User: The target is a GrpB family protein from Bacillales, possibly just one domain of it.

Target sequence: MITPIVLLEEYNLNWEKQFAYEKDKIIEAIGKHILEIEHIGSTSIKGMVAKPIIDIMVGVKDLQSVAQFVKPLEKIEFEYIHKPELIDRRFFRKGEWGQGICHLHICEISGTEWNEKLSFRDYLRSNPQKAKEYALLKKELASKYTDDRPTYTKKKEPFIRDVIEIAGRELF

Starting minibinder sequence: GKPANEMTGDELLERYKELNRKLADIVGEGKNVPATEEYAEFIEFENELERLQELYRKDPAKRDQRYTITEQLELGKPP

Where does the binder sit?

Advisor: Its first helix lies against the target's Y80, I81, H82 and W97, and its second meets H82 and P84. Its third reaches the target's N-terminus and the stretch from D147 to P150, followed by a tail that touches L86. All structures and binding outcomes here are computed, not measured, and may be mistaken.

User: Each trial mutates the best binder so far, the reference. Would you expect L23S to loosen its hold?

Advisor: Yes, the predicted hold loosens. L23, in the first helix, rests against the target's H82. Serine still touches that ring, but the pose shifts. Binder V33 gains contact with H82, while F42 leaves target P84 and R63 loses its salt bridge to target D148. A small polar side chain probably supports the ring less well.

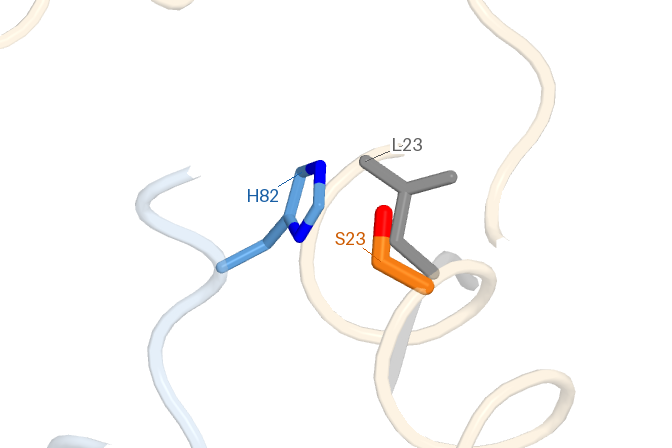
L23S beside target H82, with the old side chain gray, the new one orange and target residues blue. Throughout, dashed lines are the polar contacts of just the one model drawn; a bond that most other predictions lack is treated as absent in the text.

User: Compare the I69V variant with the reference: which binds more tightly?

Advisor: The reference, by prediction. I69, in the third helix, lies against the target's M1. Valine, one carbon shorter, keeps no consistent target contact, and the binder adopts a different pose. The lost reach may matter.

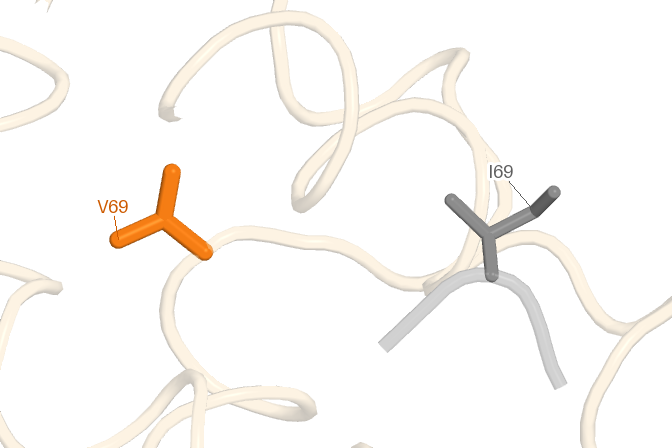
I69V, with the old binder laid onto the new pose and no target residue close enough to draw.

User: Does N20T bring about stronger binding?

Advisor: No, predicted binding weakens sharply. N20, in the first helix, hydrogen bonds to the backbone of target Y80 and H82 and sits against I81. The threonine variant has no reliable pose. Its shorter, branched side chain presumably cannot reproduce the bonds made by asparagine's amide.

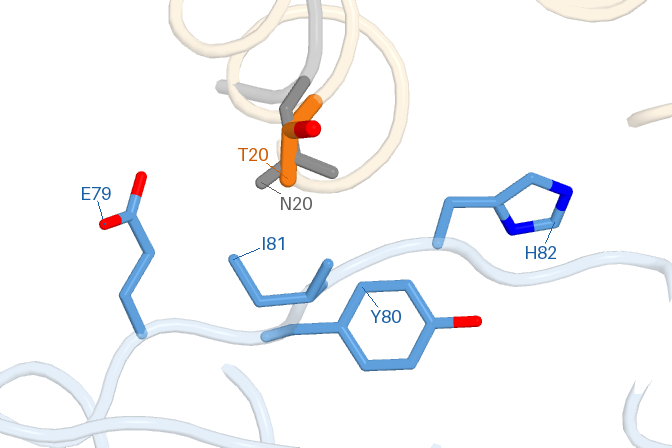
N20T laid onto the earlier pose, near target E79, Y80, I81 and H82.

User: Does the E71Y variant lose or gain affinity?

Advisor: It gains predicted affinity and becomes the reference. E71, in the third helix, touches target R149 and P150 and makes a backbone hydrogen bond with R149, but its negative charge sits near target D148. Tyrosine packs against D148 and P150 instead. Replacing repulsion with a neutral ring seems to outweigh losing both the R149 contacts and binder R63's salt bridge to D148.

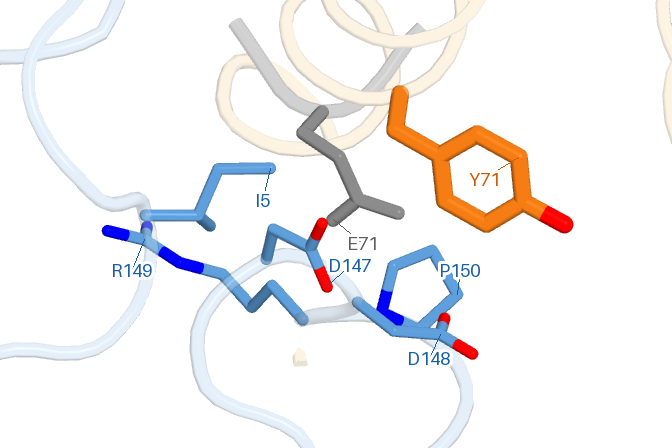
E71Y with target I5 and D147 through P150.

User: Give a verdict on A24L: tighter, looser or the same binding?

Advisor: Much looser, as modelled. A24, in the first helix, sits against the target's Y80. Leucine also touches Y80, but in a different binder pose. This suggests that the original arrangement has room for little more than a methyl group.

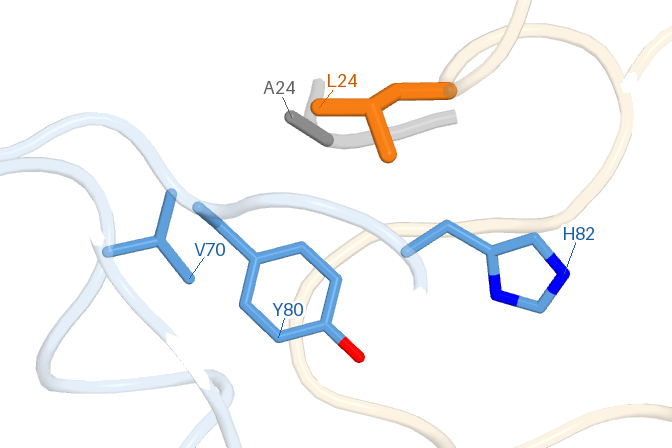
A24L with target V70, Y80 and H82.

User: Would you expect R21K, A24V, I69M and G76V together to loosen the hold?

Advisor: Yes, the expected hold is far weaker. In the reference, R21 forms a salt bridge with target E74, A24 meets Y80, I69 grazes I2, and G76 in the tail makes a backbone hydrogen bond with K83. The variant cannot be placed with confidence. Crowding at position 24 would fit the previous trial, but no single mutation can be blamed.

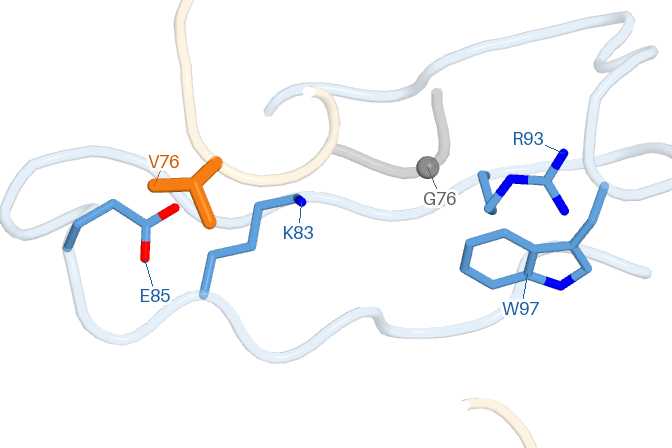
G76V laid onto the earlier pose, near target K83, E85, R93 and W97.

User: Which binds more tightly, the L75R variant or the reference?

Advisor: The reference, by a wide predicted margin. L75, in the tail, has no persistent target contact. Arginine lies against the target's K83, bringing positive charges together. The pose shifts, moving binder Y71 from target P150 to W97, and the few added contacts apparently do not compensate. Repulsion is a plausible cause.

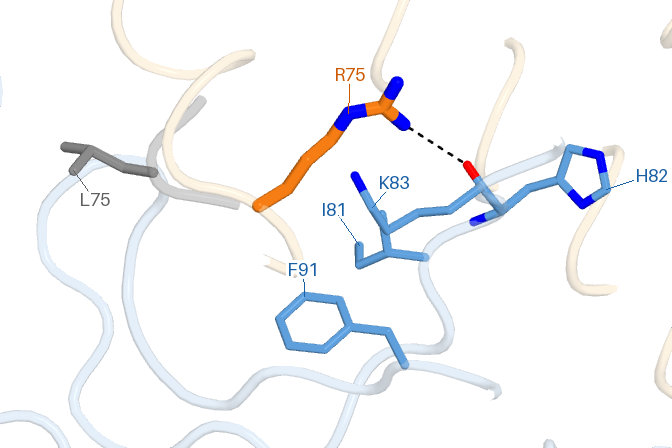
L75R near target I81, H82, K83 and F91, with the old binder laid onto the new pose.

User: Does combining K17E, N20R, R21K and L23F strengthen binding?

Advisor: No, computed binding is far weaker. These first-helix positions normally contact target W97, the Y80 to H82 backbone, E74 and H82, respectively. With all of them changed, no dependable pose emerges. Losing N20 might suffice, given N20T, but this trial cannot separate the effects.

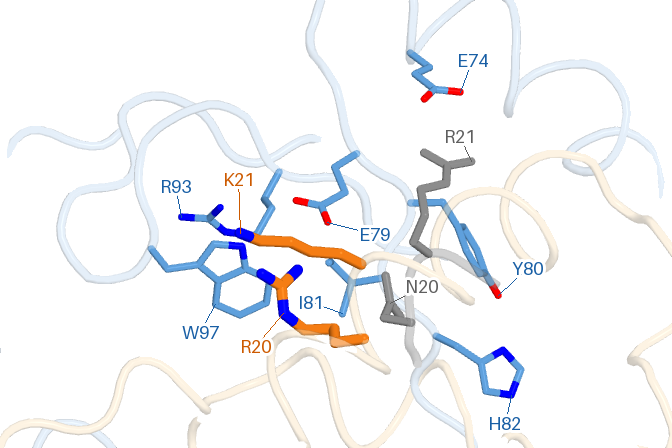
N20R and R21K laid onto the earlier pose, near target E74, E79 through H82, R93 and W97.

User: Does G76R lose or gain affinity?

Advisor: It loses predicted affinity. G76's backbone hydrogen bond with target K83 gives way to glancing contacts with K83 and E85. As the pose shifts, binder E74 and L75 meet target R149 and W97, while Y71 leaves P150. Glycine may allow a bend in the tail that arginine makes awkward.

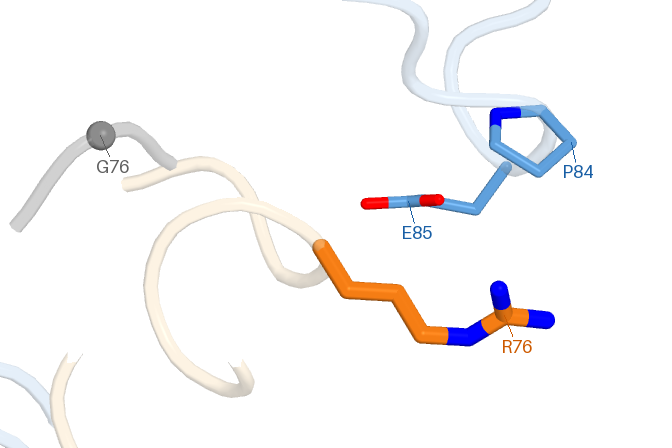
G76R near target P84 and E85, with the old binder laid onto the new pose.

User: What is the verdict on P78Q?

Advisor: About the same predicted binding, so the reference stays. P78, in the tail, nestles against target K83, L86, R89 and F91, whereas glutamine touches T153. Binder L73 and G76 gain backbone hydrogen bonds with target K83 and R89, while binder E46 approaches the like-charged target E85. Gains and losses may cancel.

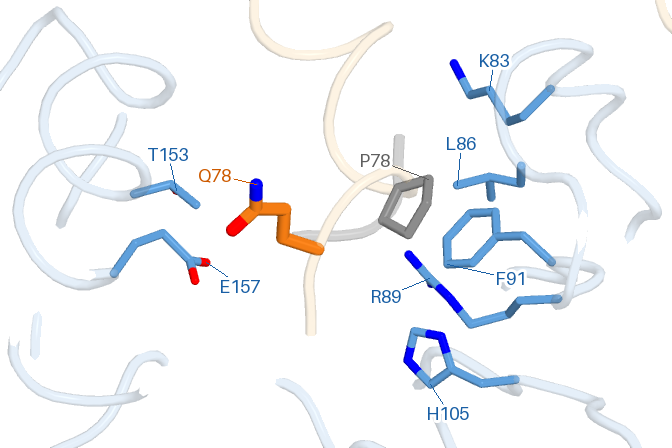
P78Q with target K83, L86, R89, F91, H105, T153 and E157.

User: Would you expect I69R to loosen the hold?

Advisor: Yes, the modelled hold loosens greatly. I69 only brushes the target's I2 in this reference. Arginine finds no lasting partner, and the pose shifts. So slight a contact does not explain the loss. Since valine also fares worse, isoleucine may help position the binder's third helix.

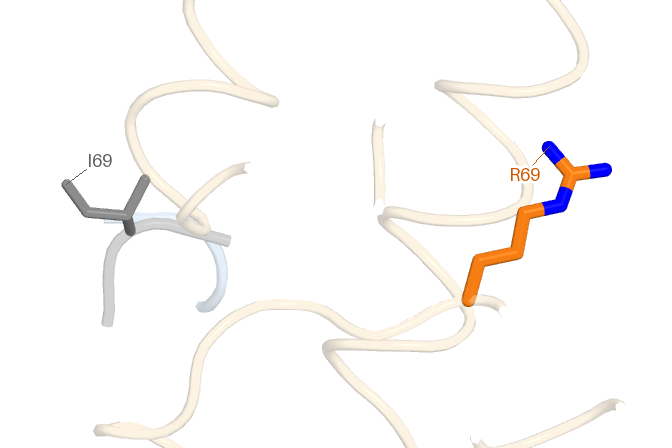
I69R, with the old binder laid onto the new pose and no target residue within drawing distance.

User: Compare V27Y with the reference: which binds more tightly?

Advisor: The V27Y variant is predicted to, and it becomes the reference. V27, in the first helix, touches target V70 and Y80. Tyrosine keeps those contacts, extends to V66 and A67, and hydrogen bonds to R90. Fuller coverage of this hydrophobic patch probably helps.

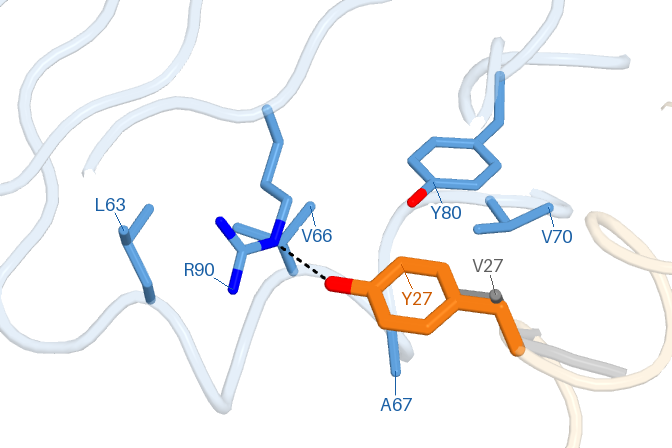
V27Y with target L63, V66, A67, V70, Y80 and R90.

User: Does Y27L bring about stronger binding?

Advisor: No, predicted binding roughly matches the reference, so Y27 stays. Leucine covers target A67, V70 and Y80 but gives up V66 and the bond to R90. Elsewhere, binder E46, R57 and Y67 gain contacts with target P84, D148 and D147. Those may compensate, but the tie suggests that hydrophobic bulk matters more than tyrosine's hydroxyl.

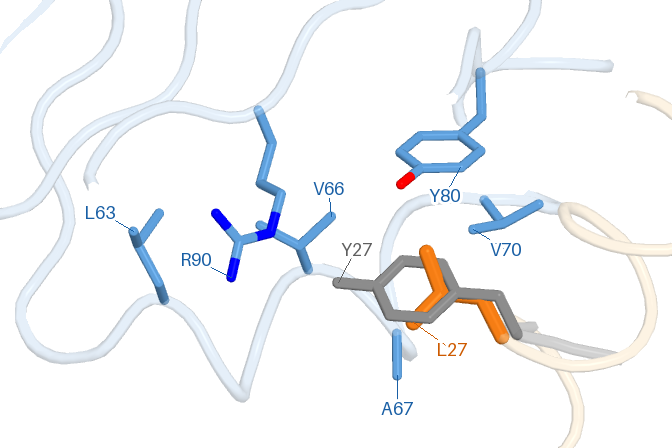
Y27L with target L63, V66, A67, V70, Y80 and R90.

User: Does Y67D lose or gain affinity?

Advisor: It gains affinity in the prediction and is carried forward. Y67, in the third helix, scarcely reaches the target's I5, while aspartate sits against P4. Binder L13 and Y71 now meet target I2, and Y16 hydrogen bonds to target K83. Removing the large ring may let the target's N-terminus settle closer. The contacts show no particular role for the new charge.

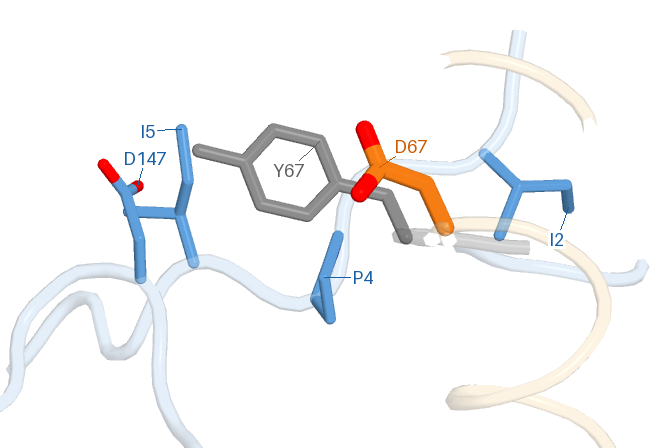
Y67D with target I2, P4, I5 and D147.

User: Give a verdict on Y39H: tighter, looser or the same?

Advisor: Much the same, as computed, so Y39 remains. This second-helix tyrosine leans on target H82 and P84. Histidine keeps P84 and hydrogen bonds to H82, but binder Y16 loses its bond to target K83, and binder D25 nears the like-charged target E74. Either ring seems acceptable.

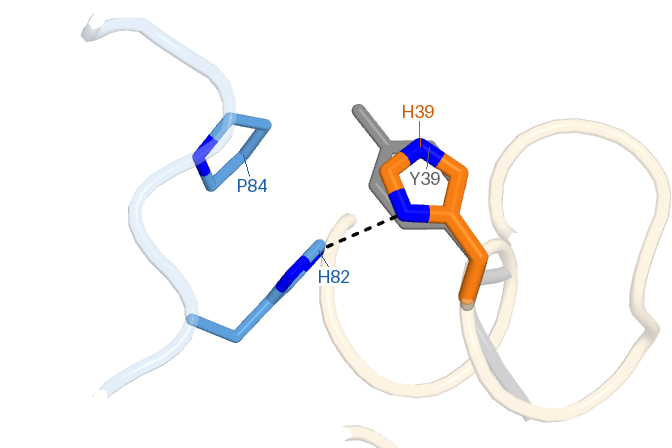
Y39H with target H82 and P84.

User: Would you expect E46K, Q72L, P78I and P79F together to loosen the hold?

Advisor: No, the predicted hold tightens, and all four are kept. In the second helix, E46 only skims target K83 and P84, whereas lysine packs against P84 and forms a salt bridge with E85. In the third, L72 retains Q72's backbone hydrogen bond with target K83 and adds contact with W97.

In the tail, P78 now makes only faint contact with target R89 and K117, while isoleucine settles against both, plus I40 and H105. P79 touches target D55 and K117, while phenylalanine meets K117, F120 and I160 and makes a backbone hydrogen bond with K156.

Elsewhere, binder R21 pairs with target E74 and binder E74 bonds to target T153, while the Y16 bond to K83 and L75's contact with I81 disappear. Charge pairing and added hydrophobic burial could both contribute, but no mutation is isolated.

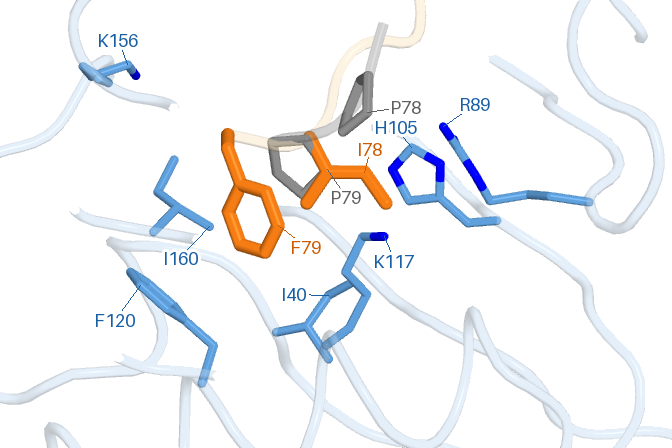
P79F and P78I with target I40, R89, H105, K117, F120, K156 and I160.

User: Which design is best overall?

Advisor: This last variant, predicted to bind far better than the start, with a confidently modelled interface. It carries V27Y, E46K, Y67D, E71Y, Q72L, P78I and P79F.

Final sequence: GKPANEMTGDELLERYKELNRKLADIYGEGKNVPATEEYAEFIEFKNELERLQELYRKDPAKRDQRDTITYLLELGKIF

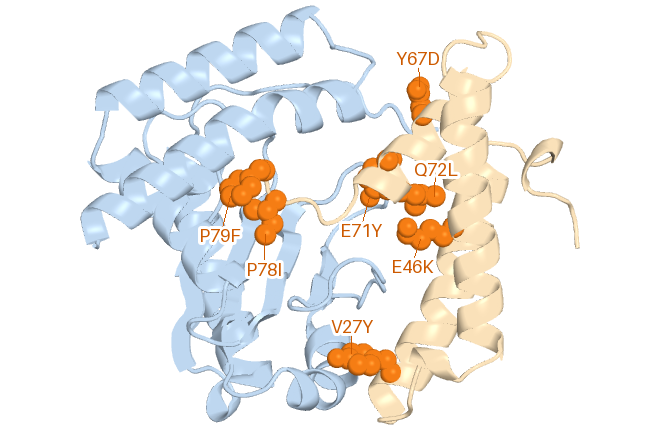
The final complex, with the target pale blue, the binder pale orange and side chains that differ from the start as orange spheres.

User: What does this target want from a binder?

Advisor: The predictions favor a first helix fitted closely to the target's Y80 to H82 stretch: asparagine at binder position 20 for backbone hydrogen bonds, leucine at 23 against H82, and a small alanine at 24. Position 27 suits tyrosine or leucine over the target's V70 patch, and 39 accepts tyrosine or histidine.

In the third helix, they favor aspartate over tyrosine at 67, isoleucine at 69, and tyrosine at 71, which ends up against target I2, W97 and G98. In the tail, L75 finally rests on target F91, R93 and W97, with glycine preferred beside it at 76. Lysine at 46 facing target E85 and hydrophobic side chains at 72, 78 and 79 are favored as a group.

The predictions argue against replacing N20, enlarging A24, putting serine at 23, shortening I69, or placing arginine at 69, 75 or 76. They also suggest avoiding like charges beside the target's D148 and K83.